Client: This site on a superoxide dismutase from Pezizomycotina fungi mixes aromatic and aliphatic side chains with histidines and charged groups. How does a minibinder cover the oily parts while accommodating the polar ones?

The target sequence is MELHHSKHHQTYVTNLNKAVQSYAAAVQANDIPGQIALQSAIKFNGGGHINHSLFWENLSPESSSDAKPEAAPKLMAEINKTWGSVQRFKEVFSAALLSIQGSGWGWLVNEEGTGLRIVTTKDQDPVVGGETPIFGVDMWEHAYYLQYLNGKAAYVDNIWKVINWKTAEERYRGGRSDAFKVLKSSM

The starting binder is SLAERHGVERFTPPIREILRKVFRAHEEGEKLNREEALRIVRQMSETDIFLLNLVLVKNGGIYDNEGLKQAVALAREVVEEVAEEKRRAAQ

The two are predicted to dock like this:
């Protein structure tokens, strides 16, 4: 009956549009309490929309050249500099993903003045505070419910095979505005 | 079309075929044929099955359109059945 514990991408878009319309009406009416009350709906549905849009774009079939590390030469060089090796980076990132309690996402981000970082976000909270999301991995339980593949740990092992490294490279090189361009073509 | 919006062209042929059938069920009202879907998914590698499942979760979860919801649910059942078949064969 219930396919997913959480809502799918289109529902986030629909609810976001509704919440934004209600927010605009509250602004027009000078309704400060209404504006405040809508913030959680905008954050949840906006975050769901953002996160799923980014996630779709940072996946690729394993056989595609986009899934090969060679598609991301500048990003891979920076990963090697930051963590010592790509393998060590994957280990640290995977540990961060597995440490998430409840629902959330793990992200590789680039922050001006600091460089590459691994961050986790709760629920559908997006990376919008000035960092560039390079790629994200959905850790809501619905994302890994092919349970016959040894659950959460197996999901994390398999996701590395289907990361779109070309997209990740483009986001790294193009910055925040390039990373979020997918929202203009979202479903 | 929904298939074009989701960029299905970048996937391997069996994934593309399944996704087109799911979206055709939405756009044209045709039911996804379970036996045909099983045959197609059985051609896939384990990583393609994994990726198809992620795509279905991301784009084919619960939509407002009942036909698309049913097609995605059937596709998910097929994916789970084939993945279990492959896991059992590997033991």
């Amino acid at each position: 009956m219930e396919l997913h514990h959480s809502k799918h991408h289109q529902t986030y878009v629909t609810n976001l549009n509704k919440a934004v319309q209600s927010y605009a009406a509250a602004v027009q009416a000078n309704d400060i309490p209404g504006q405040i009350a809508l913030q959680s709906a905008i954050k949840f549905n906006g975050g769901g929309h953002i996160n799923h849009s980014l996630f779709w774009e940072n996946l690729s079939p394993e056989s595609s050249s986009d899934a090969k590390p060679e598609a991301a030469p500048k990003l891979m060089a920076e990963i090697n500099k930051t963590w010592g090796s790509v393998q060590r980076f994957k280990e640290v990132f995977s540990a961060a993903l597995l440490s998430i309690q409840g629902s959330g996402w793990g992200w590789l981000v680039n922050e001006e003045g600091t460089g590459l970082r691994i961050v986790t976000t709760k629920d559908q909270d997006p990376v919008v505070g000035g960092e560039t999301p390079i790629f994200g991995v959905d850790m809501w339980e619905h994302a890994y419910y092919l349970q016959y593949l040894n659950g959460k740990a197996a999901y994390v092992d398999n996701i590395w095979k289907v990361i779109n490294w070309k997209t990740a490279e483009e986001r790294y090189r193009g910055g925040r505005s390039d990373a979020f361009k997918v929202l203009k073509s979202s479903m | 079309s929904l298939a074009e919006r989701h960029g299905v062209e970048r996937f391997t042929p069996p994934i593309r075929e399944i996704l087109r059938k799911v979206f055709r069920a939405h756009e044209e009202g045709e039911k996804l044929n379970r036996e045909e879907a099983l045959r197609i998914v059985r051609q896939m590698s384990e990583t393609d099955i994994f990726l198809l499942n992620l795509v279905l979760v991301k784009n084919g979860g619960i939509y407002d359109n009942e036909g698309l919801k049913q097609a995605v649910a059937l596709a998910r059942e097929v994916v789970e059945e084939v993945a279990e078949e492959k896991r059992r064969a590997a033991q």

Consultant: We can weigh that one substitution at a time, comparing each variant with the best design so far. All the structures and binding outcomes here are computer predictions, and none is measured.

Client: What does E80K in the binder do to complex formation?

Consultant: It is predicted to leave complex formation unaffected. E80, on binder helix 5, only grazes target L146, and lysine finds no lasting partner, so the charge probably matters little. The starting design stays.

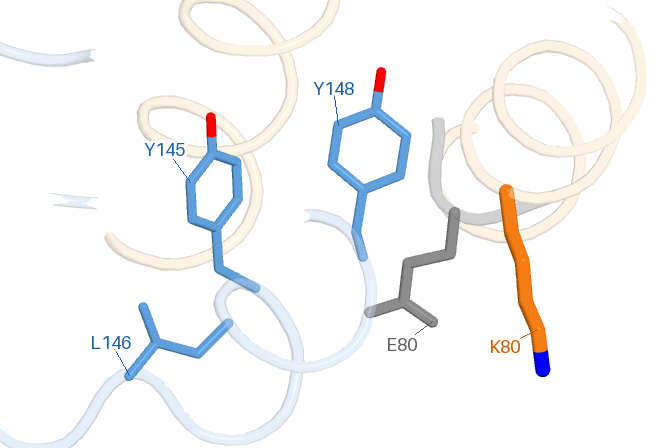
E80K near target Y145, L146 and Y148, with the old side chain gray, the new one orange and target residues blue. Only one of the repeated predictions is pictured each time, with dashes for its possible hydrogen bonds; the text follows the consensus of the predictions, so the two can differ.

Client: Suppose D48F were present. Would this become a poorer binder?

Consultant: Yes, a far poorer one is predicted. D48, on binder helix 4, just brushes target P61, and the variant cannot be placed reliably on the target. That light contact does not explain so large a loss. D48 stays.

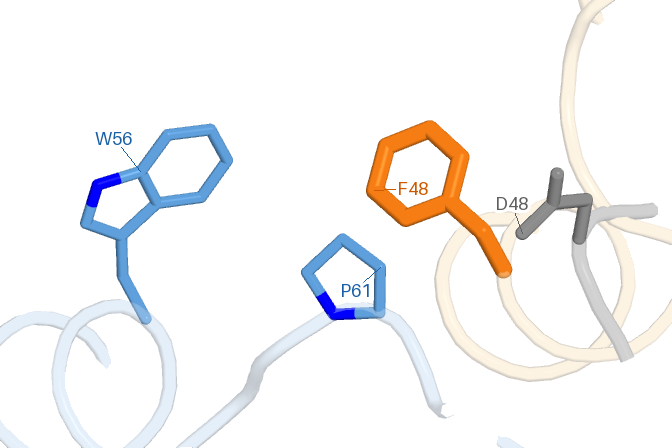
D48F, laid onto the earlier design's pose, with target W56 and P61.

Client: How does A83I affect affinity?

Consultant: It has no discernible effect on predicted affinity. A83, on binder helix 5, rests against target Y148. With the bulkier isoleucine, the binder shifts and the side chain only skims target Q147 and Y148. Alanine is retained.

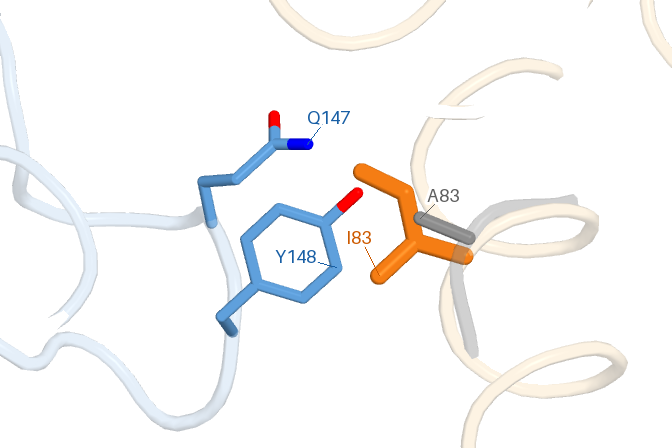
A83I beside target Q147 and Y148.

Client: What is the outlook for complex formation with G61Y?

Consultant: It is predicted to be about unchanged. G61, on binder helix 4, lies at the edge of target H8. Tyrosine leans on target H142 instead, the binder moves, and its I62 meets target H52. These added contacts bring no clear advantage, so glycine stays.

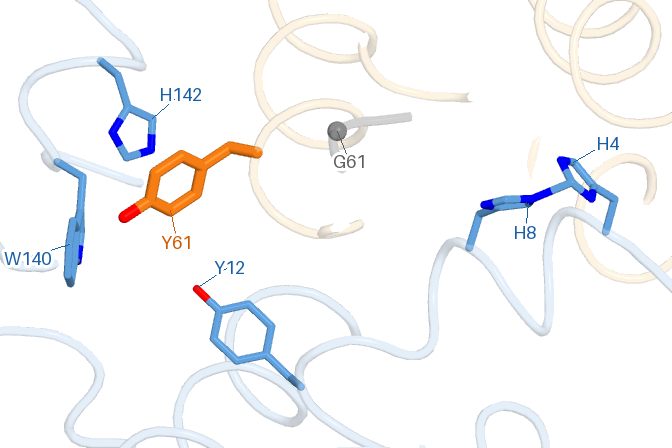
G61Y among target H4, H8, Y12, W140 and H142.

Client: Would N59Y make it a poorer binder?

Consultant: No, it is predicted to be about as good as before. N59, on binder helix 4, scarcely reaches target W56, whereas tyrosine lies against it. The binder resettles, with its G61 forming a backbone-to-backbone hydrogen bond with target Q10 and its R76 meeting target L146. Even so, the starting design remains the best so far.

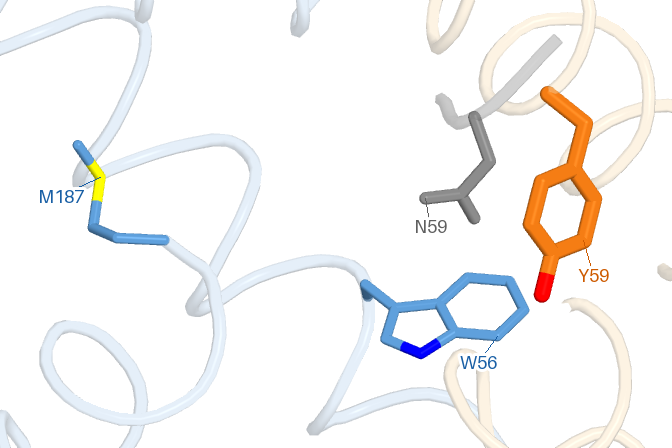
N59Y with target W56 and M187.

Client: What is the effect of F50N on affinity?

Consultant: Predicted affinity falls sharply. F50, on binder helix 4, nestles among target Y155, N158, I159 and V162, while the asparagine variant has no dependable bound arrangement. A small polar amide presumably cannot replace a ring in this largely hydrophobic patch. F50 is kept.

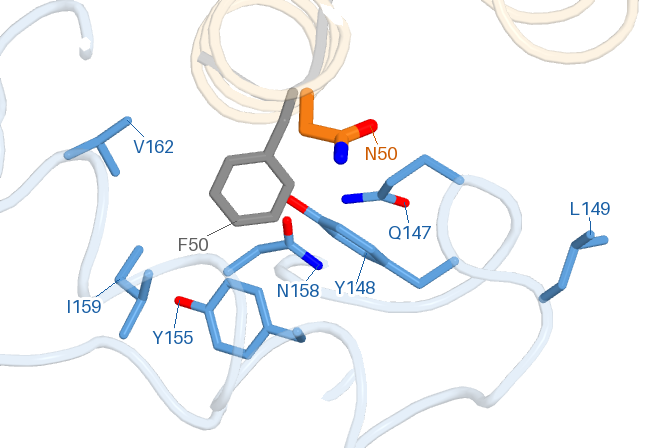
F50N with target Y148, Y155, N158, I159 and V162.

Client: How does complex formation respond to V55L?

Consultant: It is predicted to be favored. Both side chains, on binder helix 4, touch target W56, but with leucine the binder shifts and its L51 also meets target S60. The longer side chain may let the helix seat better. V55L is carried forward.

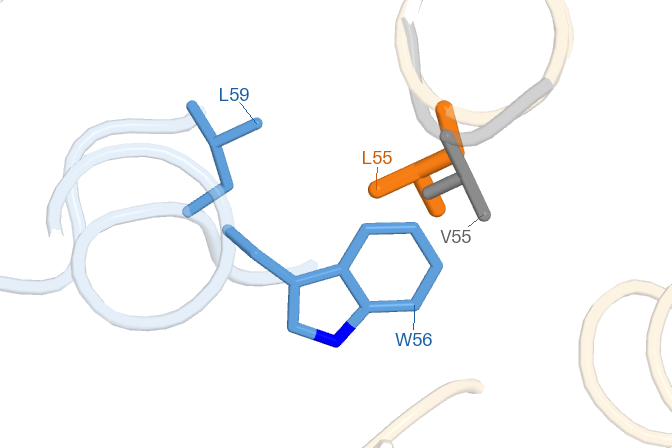
V55L beside target W56 and L59.

Client: Suppose K58A were added. Would the binder be poorer?

Consultant: No, it is predicted to be better. K58, on binder helix 4, lies against target H52 and F55, forms a salt bridge with D138 and hydrogen bonds to H142. Alanine trades all that for contact with target W56.

As the binder repositions, its F23 reaches target W56, and its R5 and N53 hydrogen bond to the target backbone at S185 and A143, respectively. Binder F11 leaves target W56, binder Y63 leaves target Q10, and binder T47 loses its hydrogen bond to target E62. Perhaps lysine's bulk and the cost of burying its charge outweigh its polar bonds. K58A joins V55L.

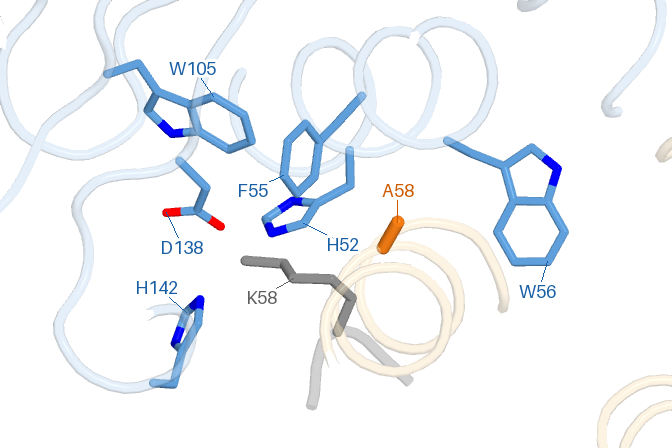
K58A among target H52, F55, W56, D138 and H142.

Client: What does E80A do to affinity?

Consultant: No discernible change is predicted. Binder E80 now rests on target L146, and alanine does too. Binder T47 regains its hydrogen bond to target E62, while binder D64 parts from target V13. The carboxylate seems dispensable, but the substitution is not adopted.

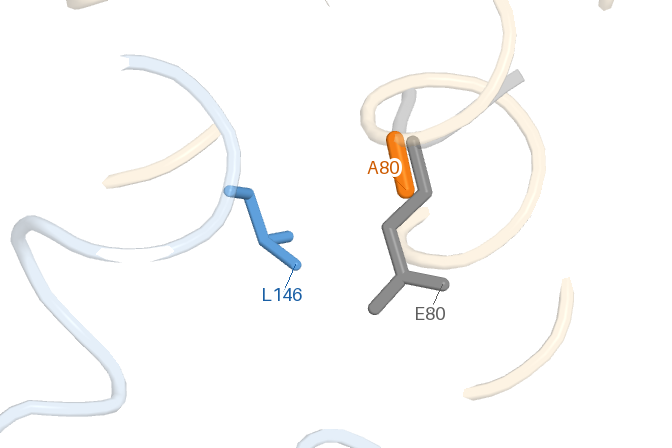
E80A next to target L146.

Client: And complex formation with N59L?

Consultant: It is predicted to be favored. Binder N59 by now sits against target W56, as does the leucine replacing it. Binder F11 returns to W56, while binder F23 leaves that ring and binder D64 loses packing against target T14. Leucine plausibly suits the tryptophan better than an amide does. Tyrosine brings no gain in the starting design, so shape or surroundings may matter too. N59L enters the best design so far.

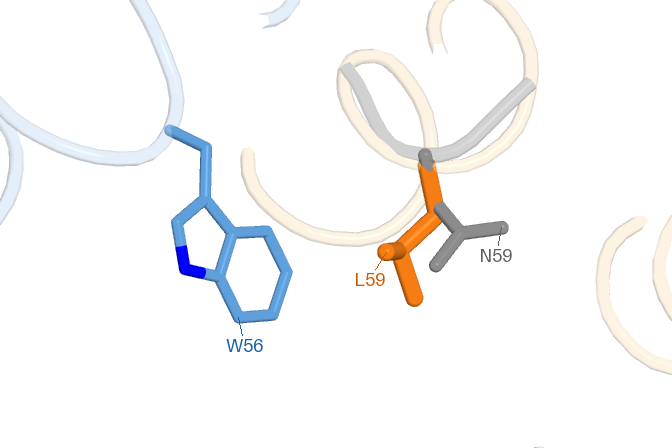
N59L next to target W56.

Client: With L55Q, would it be a poorer binder?

Consultant: No, it is expected to be about as good. Glutamine keeps leucine's contacts with target W56 and L59, and binder F23 regains W56. Since leucine outdoes valine and glutamine matches leucine, reach may count for more here than hydrophobicity. Leucine stays.

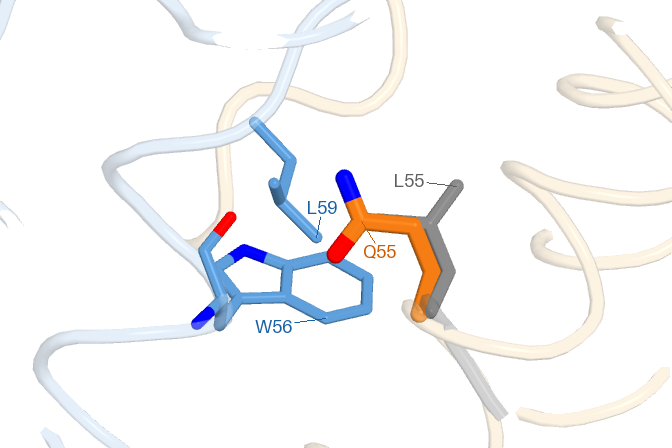
L55Q with target W56 and L59.

Client: How does affinity fare with R87S?

Consultant: Predicted affinity is about the same. R87, on binder helix 5, hydrogen bonds to the backbone of target Q147 and touches target L149. Serine holds no steady contact, though binder R5 now meets target S185. Arginine's contacts appear expendable, but the design is left as it is.

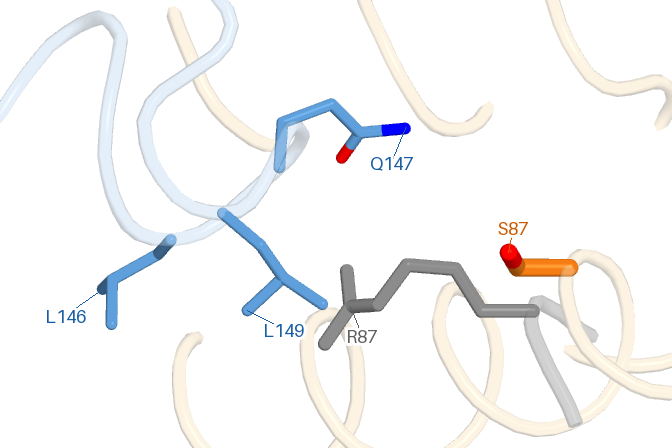
R87S near target L146, Q147 and L149.

Client: What does E80K do to complex formation in the present design?

Consultant: It is again predicted to have no clear effect. This time glutamate and lysine both lie against target L146, which suggests a contact indifferent to charge. E80 remains.

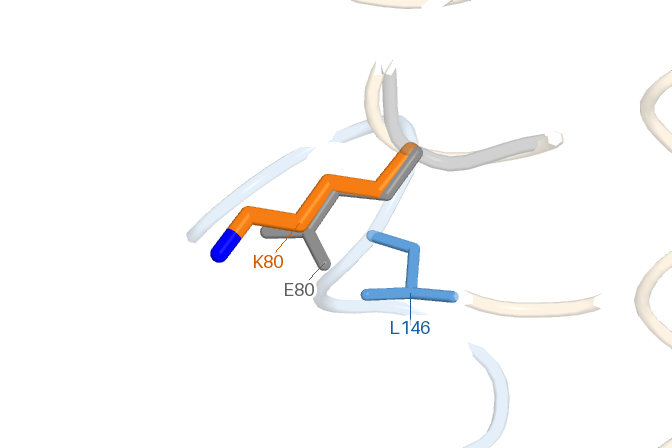
E80K beside target L146.

Client: Suppose K69Y were present. Would binding be poorer?

Consultant: No, predicted binding is much as before. K69, on binder helix 5, touches target T11. Tyrosine touches target H5 instead, and binder F23 picks up target W56. The exchange looks even, and K69 stays.

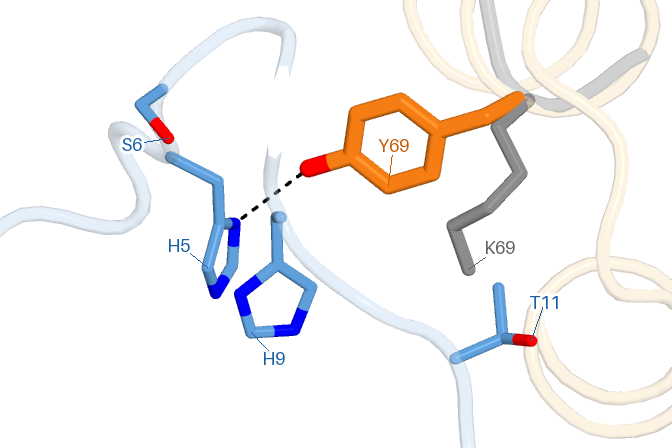
K69Y with target H5, S6, H9 and T11.

Client: What effect does F11I have on affinity?

Consultant: Predicted affinity decreases. F11, in a binder loop, lies against target W56 and P61, which isoleucine only grazes. Binder R10 also loses its hydrogen bonds to the target backbone at W56 and L59. The ring probably both spans this surface and steadies the loop. F11 is retained.

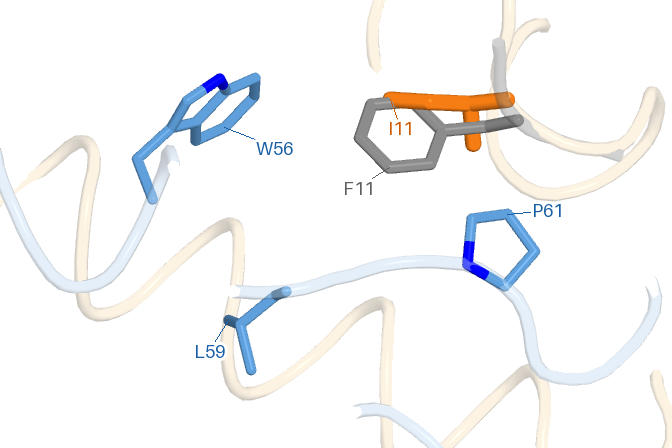
F11I near target W56, L59 and P61.

Client: Which design is best overall?

Consultant: The one combining V55L, K58A and N59L. It is predicted to bind far better than the start, and its interface is modelled with confidence.

Its sequence is SLAERHGVERFTPPIREILRKVFRAHEEGEKLNREEALRIVRQMSETDIFLLNLLLVALGGIYDNEGLKQAVALAREVVEEVAEEKRRAAQ

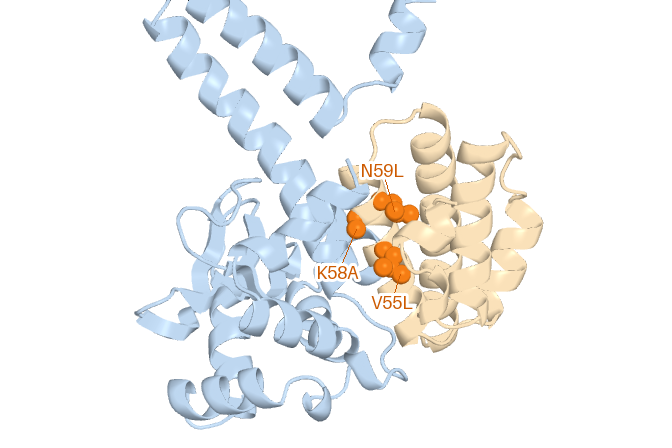
The whole final complex, with the target pale blue, the binder pale orange and the side chains changed by V55L, K58A and N59L as orange spheres.

Client: So what does this target want from a binder?

Consultant: The predictions favor close, mostly nonpolar packing around target W56. On binder helix 4, that means leucine or the similarly long glutamine at 55, a small alanine at 58 and leucine at 59, with the loop's aromatic F11 bridging target W56 and P61. They also favor a phenylalanine at binder position 50, set against target Y155, I159 and V162. Binder L51, L54 and I62 extend this face, although no variant tests them.

The predictions argue against a small polar residue at binder position 50, isoleucine at 11, phenylalanine in place of D48, and lysine at 58, even with its salt bridge. The substitutions at binder positions 61, 69, 80, 83 and 87 make little predicted difference, so the fit around target W56 and the Y155 patch comes first.